Scientist: The target is the halobacterial output domain-containing protein from Salinadaptatus halalkaliphilus.

Target sequence: MSDPTESQSHTTTRPISERVIRAVASHEGRDPLDLEPPLYDAINPESLDALFKQDTVDGRLTFEWQGYRIDVTADGSVDLTKR

Starting minibinder: SRRLKEIIKKYEEIEKALRKLRDAVKGDPDLVDKIASAYQRAAGYKRKAGDPDLAEEIRKAIEELAKELPPDNPEAKRLMKRLRKLAKELKKLQ

In silico complex, binder last:
């Protein structure tokens, strides 16, 4: 029987832009404040966060930042592919 | 332009204050992530310094940070007051 507290704690409410920044910083081993060019140059973070508030969106958004292809899906998943 | 240079300087001051705030709260990873988000938004000035929409986005991000600041950290509170003042001054320059 899985522990229900594991699946609902904290991370499911984080804005997508925060997840993207954290993911890239972790892969680079860098301070997220030091990532350049800034995320805003690649995509408007407020627009990114707003796009996936719809529960019925069954889509994928792809953009490039920091030399990665970044794939975001409706469930809030963030995948990085190094170019 | 002199006005644009003042706006750019204000964003640079916001960036510096956000870095200091990150250092003051680095034991709280959720807050660090929110600070990083505000920082990455503010850095958009390099393309859109004179855009009042960017200035408003930064003001909102700073207010969201203020709501999550721990009450028992005087340095973080001082830095937050500075950030709010900088955001207000930035809006006035628009």
């Amino acid at each position: 029987m899985s522990d229900p507290t594991e699946s609902q704690s904290h991370t499911t409410t984080r804005p997508i832009s925060e997840r993207v920044i954290r993911a890239v910083a972790s892969h680079e081993g860098r301070d997220p404040l030091d990532l350049e060019p800034p995320l805003y140059d690649a995509i408007n973070p407020e627009s990114l966060d707003a796009l996936f508030k719809q529960d019925t969106v069954d889509g994928r958004l792809t953009f490039e930042w920091q030399g990665y292809r970044i794939d975001v899906t409706a469930d809030g998943s963030v995948d990085l592919t190094k170019r | 332009s002199r006005r644009l240079k003042e706006i750019i300087k204000k964003y640079e001051e916001i960036e510096k204050a956000l870095r200091k705030l990150r250092d003051a709260v680095k034991g709280d990873p959720d807050l660090v992530d929110k600070i990083a988000s505000a920082y990455q938004r503010a850095a958009g000035y390099k393309r859109k310094a004179g855009d009042p929409d960017l200035a408003e986005e930064i003001r909102k991000a700073i207010e969201e940070l203020a709501k999550e600041l721990p009450p028992d950290n005087p340095e973080a509170k001082r830095l937050m007051k500075r950030l709010r003042k900088l955001a207000k001054e930035l809006k006035k320059l628009q």

Colleague: All structures and binding outcomes here are computed estimates, and none has been measured.

Scientist: The starting design is our template. Its Ala43, in helix 2, rests against the target's Pro38. Is A43Y favourable or unfavourable for binding?

Colleague: Unfavourable, by prediction. Tyr43 still meets Pro38 but finds no new partner. A small side chain probably lets the helix sit closer to this loop.

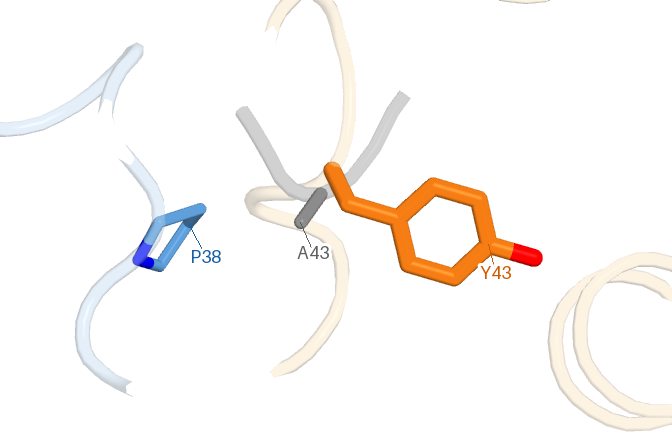
A43Y beside the target's Pro38, with the old side chain gray, the new one orange and target residues blue. Each close-up shows one of several predicted models, with close polar atoms joined by dashes; the discussion ignores those that don't recur across predictions.

Scientist: Binder Arg19, in helix 1, forms a salt bridge with the target's Asp34, lies against Leu33 and hydrogen-bonds to its backbone. If the template acquires R19E, which way would binding move?

Colleague: Downward, the prediction says. Glu19 only grazes Leu33, and the salt bridge and hydrogen bond are gone. A negative charge seems ill suited to this acidic patch.

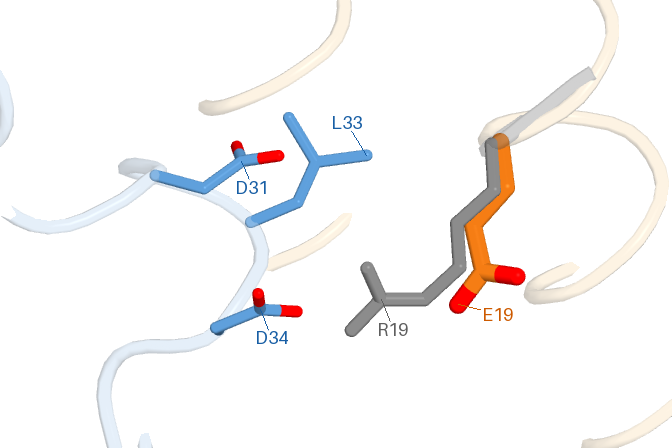
R19E with the target's Asp31, Leu33 and Asp34.

Scientist: Binder Asp33 lies against the target's Arg22 and pairs with its charge, while binder Arg47 does likewise with Asp41. Is D33E+R47Q expected to enhance or reduce affinity?

Colleague: It is expected to reduce it. Glu33 bridges to the target's Arg14 as well as Arg22, but comes close to the like-charged Glu18. Gln47 gives up Asp41 and touches the target's Tyr40, which binder Leu54 leaves. Either the repulsion or the lost salt bridge could be responsible.

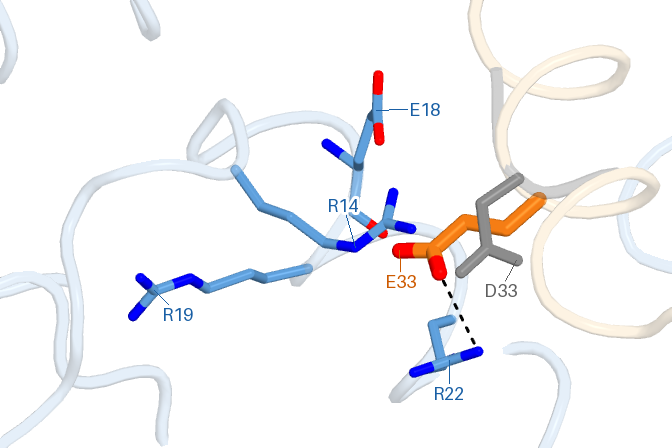
D33E with the target's Arg14, Glu18, Arg19 and Arg22.

Scientist: Binder Glu57, in helix 3, sits against the target's Glu46. How would you call E57A, favourable or unfavourable?

Colleague: Favourable, as modelled. Ala57 still touches Glu46 without bringing a negative charge up to it, which likely relieves repulsion. E57A joins the template.

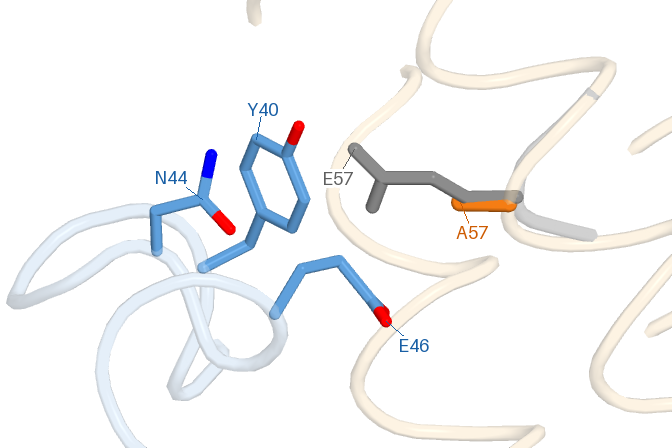
E57A with the target's Tyr40, Asn44 and Glu46.

Scientist: In helix 2, binder Tyr39 leans on the target's Leu33. Binder Gln40 touches Ile21, Pro38 and Trp65 and hydrogen-bonds to the backbone of Pro32, Leu35 and Leu39. Where would Y39I+Q40Y take binding?

Colleague: Sharply downward, in the prediction. No reliable bound arrangement emerges, so I can't describe new contacts. A glutamine amide both donates and accepts hydrogen bonds, and a bulky tyrosine is unlikely to reproduce that network, though Y39I may share the blame.

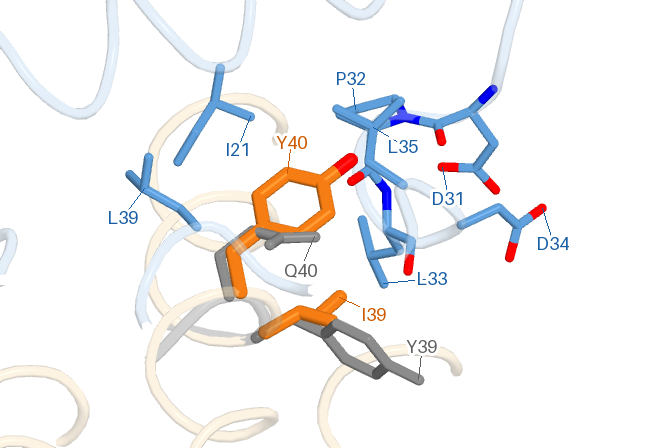
Y39I+Q40Y laid onto the template's pose, with target residues including Ile21, Pro32, Leu33, Leu35 and Leu39.

Scientist: Binder Arg19 and Tyr39 both touch the target's Leu33, and Arg19 also binds its backbone and Asp34. Should R19M+Y39N enhance or reduce affinity?

Colleague: A large reduction is expected. Both new residues still reach Leu33, and binder Ala36, Ser37 and Tyr45 pick up contacts. But methionine loses arginine's polar bonds, and asparagine offers a leucine much less nonpolar surface than a ring does. Both losses may contribute.

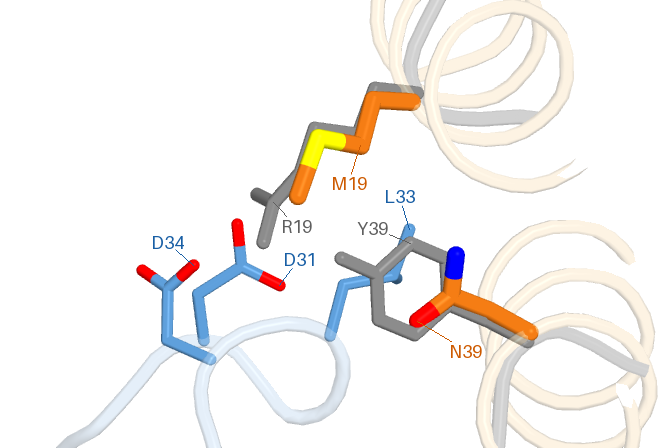
R19M+Y39N with the target's Asp31, Leu33 and Asp34.

Scientist: Binder Asp28, in a loop, and Asp53, in helix 3, have no lasting contact with the target. Is D28N+D53N favourable or unfavourable?

Colleague: It is predicted to be favourable, and both mutations enter the template. Neither asparagine engages the target. Elsewhere, binder Arg19 gains a salt bridge to Asp31, Tyr45 meets the target's Tyr40, and Arg47 touches Pro38 as Gln40 leaves it. Shedding negative charge may help against an acidic target, but I can't credit either mutation alone.

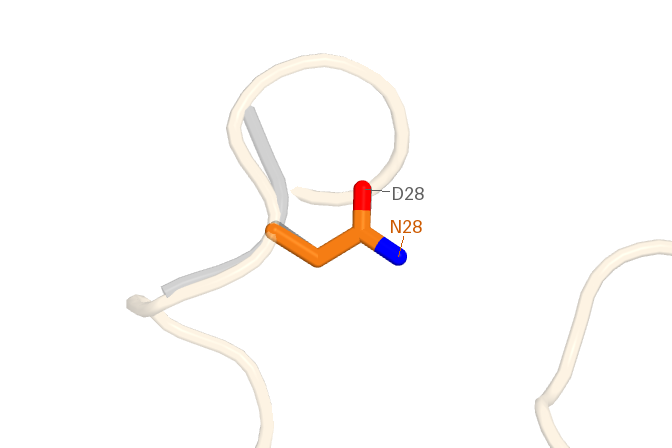
D28N, with no target residue near enough to draw.

Scientist: Binder Ser37, in helix 2, only brushes the target's Ser17, Glu18 and Ile21. Suppose the template takes on S37I. Which way does binding go?

Colleague: Downward, by the computed estimate. Ile37 presses against those residues and Pro45, but binder Gln40 loses Trp65 and Arg41 loses Pro45. The branched side chain may wedge its neighbours away from the target, so filling space isn't automatically a gain.

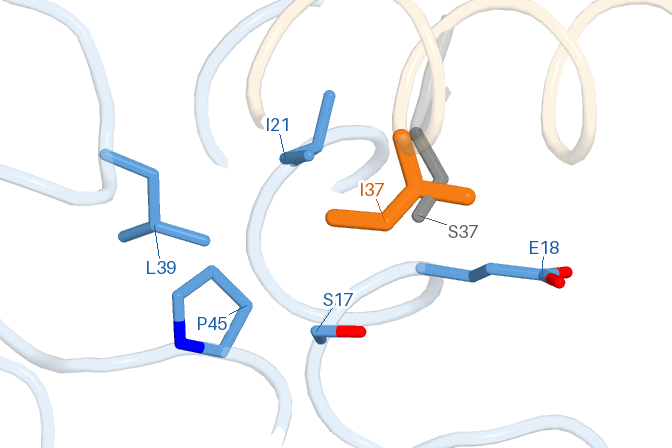
S37I with the target's Ser17, Glu18, Ile21, Leu39 and Pro45.

Scientist: Binder Pro52, in helix 3, makes no consistent target contact. Do you expect P52E to enhance or reduce affinity?

Colleague: I expect neither, so the template keeps proline. Glu52 also stays clear of the target. Evidently the binder's overall charge doesn't decide every outcome, and placement probably matters.

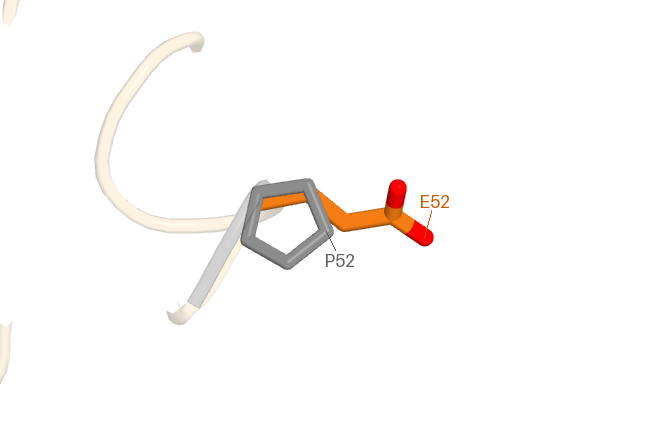
P52E, with no target residue within drawing range.

Scientist: Binder Lys34, in helix 2, forms a salt bridge with the target's Glu18. Is K34Y favourable or unfavourable?

Colleague: Strongly unfavourable, as predicted. Tyr34 lies against Glu18 but cannot pair with its charge. Binder Ser37 moves into contact with Glu18, while Asp33 loses its packing against the target's Arg22. The missing positive charge is the likeliest cause.

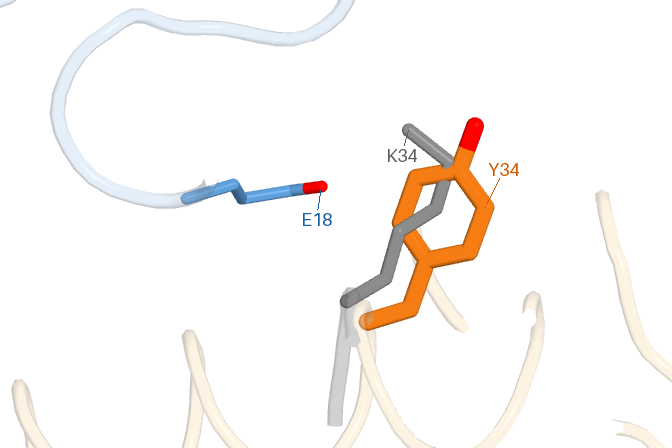
K34Y beside the target's Glu18.

Scientist: Binder Arg2 and Lys5, early in helix 1, have no regular partners on the target. Which direction would binding move with R2K+K5E?

Colleague: Probably nowhere; the prediction stays flat and the template is unchanged. Neither new side chain engages the target, so this end of the helix seems too remote to matter much.

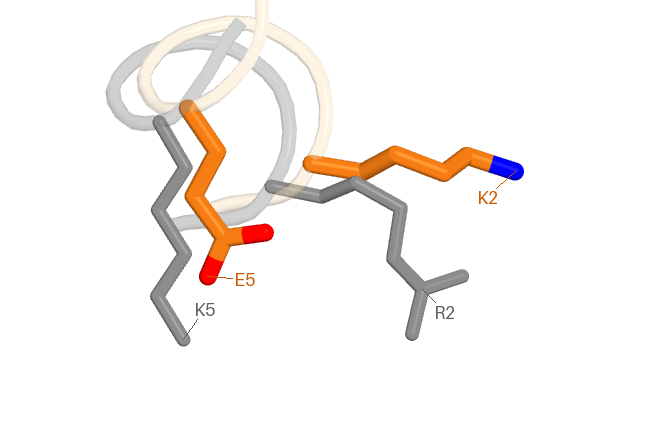
R2K+K5E, with no target residue close enough to show.

Scientist: Take K5E alone, again replacing a lysine that stays off the target. Is it expected to be affinity-enhancing or affinity-reducing?

Colleague: It is expected to be neither, and isn't kept. Glu5 finds no partner. That suggests the previous mutant wasn't hiding a gain and a loss that cancelled.

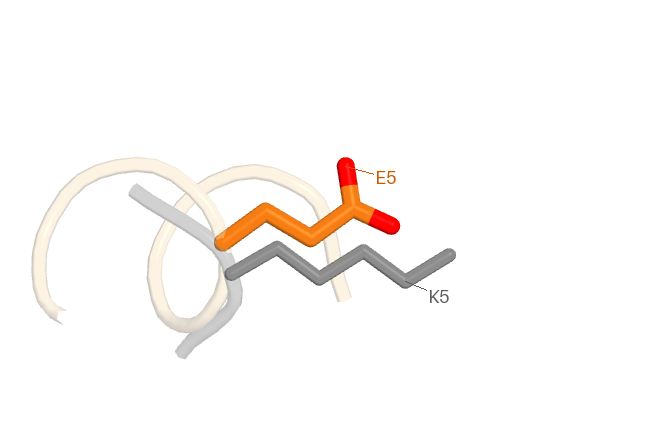
K5E, with no target residue nearby to draw.

Scientist: Binder Val25, in helix 1, has no stable target contact, and Ala43 touches the target's Pro38. Would V25L+A43V be favourable or unfavourable?

Colleague: Unfavourable, according to the prediction. Leu25 stays off the target and Val43 still meets Pro38. Binder Arg19 trades Asp31 for a hydrogen bond to the Leu33 backbone, Tyr45 loses the target's Tyr40, and Arg47 loses Pro38. As with A43Y, extra bulk at 43 may shift the helix, although V25L could contribute.

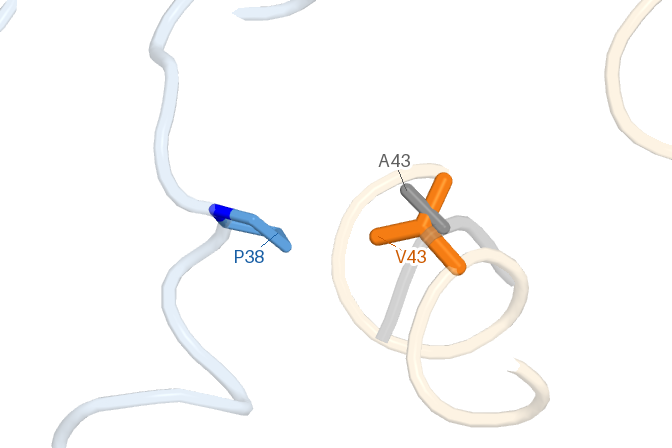
A43V beside the target's Pro38.

Scientist: Binder Lys34 pairs with the target's Glu18, and binder Arg41 pairs with Asp49 while lying against Pro45. If the template acquires K34Y+R41Y, where does binding go?

Colleague: Far downward, as modelled. Tyr34 hydrogen-bonds to the target's Arg14, and Tyr41 to Ser17 while still touching Pro45. The original salt bridges vanish, binder Arg19 loses Asp31, and Gln40 loses Trp65. The new hydrogen bonds apparently don't compensate. K34Y alone already brings a large predicted drop, so R41Y's share is unclear.

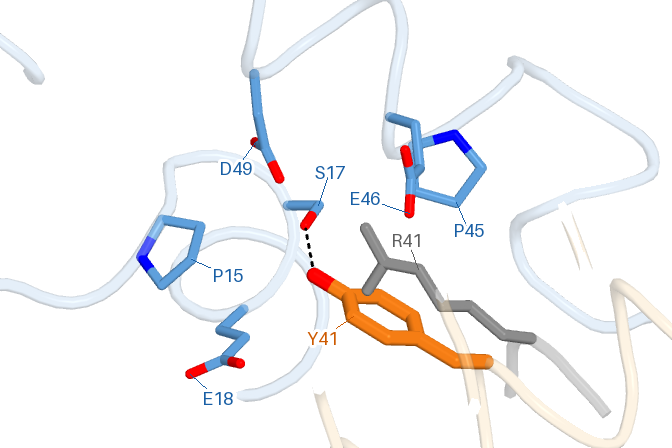
R41Y with target residues including Ser17, Pro45, Glu46 and Asp49.

Scientist: Binder Leu54, in helix 3, just skims the target's Tyr40. Is L54N expected to enhance or reduce affinity?

Colleague: Neither is expected, so leucine stays. Asn54 skims Tyr40 too, and such a marginal contact probably contributes little with either side chain.

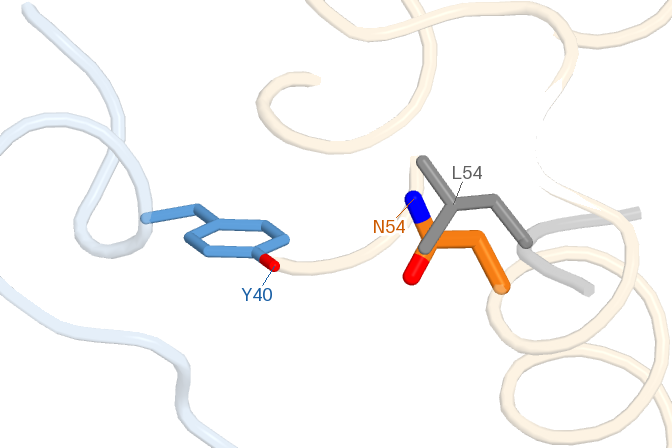
L54N beside the target's Tyr40.

Scientist: Binder Arg19 now bridges to the target's Asp31 and Asp34 and touches Leu33. Binder Val32, in helix 2, grazes the target's Arg22. Is R19V+V32Q favourable or unfavourable?

Colleague: Unfavourable, in the prediction. Val19 keeps Leu33 but cannot form salt bridges, Gln32 has no lasting partner, and the binder's own Arg22 slips off Leu33. Losing the positive charge at 19 is a plausible cause, consistent with the other mutants there, but V32Q isn't separated from it.

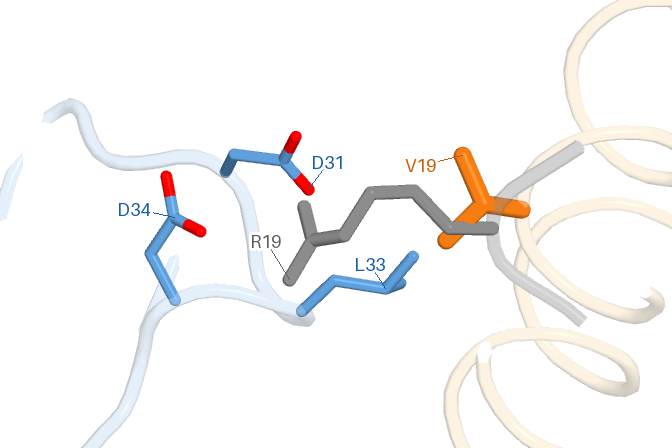
R19V with the target's Asp31, Leu33 and Asp34.

Scientist: Which design comes out best overall?

Colleague: The template carrying D28N+D53N+E57A. It is predicted to bind far better than the starting design, with a confidently modelled interface.

Its sequence is: SRRLKEIIKKYEEIEKALRKLRDAVKGNPDLVDKIASAYQRAAGYKRKAGDPNLAEAIRKAIEELAKELPPDNPEAKRLMKRLRKLAKELKKLQ

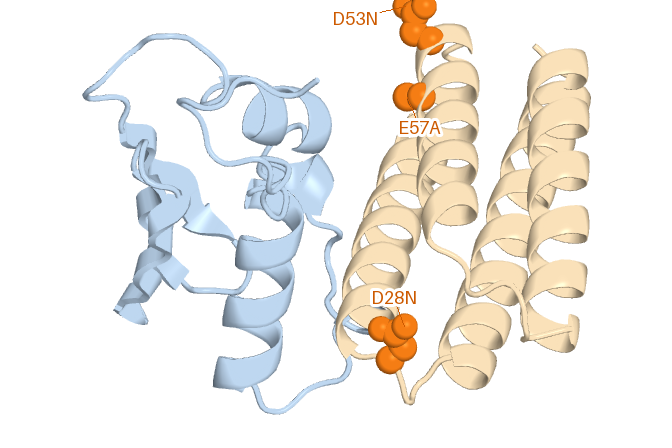
The final complex, with the target pale blue, the binder pale orange and the side chains changed from the start as orange spheres.

Scientist: So what does this target want from a binder?

Colleague: The predictions favour a helix 2 centred on Gln40, whose amide bonds to the backbone of the target's Pro32, Leu35 and Leu39. Around it, they favour small side chains at binder positions 37 and 43. Binder Tyr39 covers Leu33, Ala36 meets Pro32, and Tyr45 and Lys48 lie against the target's Tyr40. Gln40 and Tyr39 change only in combinations, and those last three never change, so their individual worth is less certain.

They also favour positive side chains facing the target's acids. The clearest cases are binder Lys34 opposite Glu18 and Arg19 opposite Asp31 and Asp34. The modelled interface also pairs binder Arg22 with Asp31, Arg41 with Asp49 and Arg47 with Asp41, while binder Asp33 meets the target's basic Arg14 and Arg22.

A neutral residue such as alanine is preferred at binder position 57, beside Glu46, and asparagines at 28 and 53 are favoured as a pair. Positions 2, 5, 52 and 54 tolerate the changes tried. The predictions argue against placing acids next to the target's acids, trading salt bridges for uncharged contacts, and adding bulk where helix 2 already lies close to the target.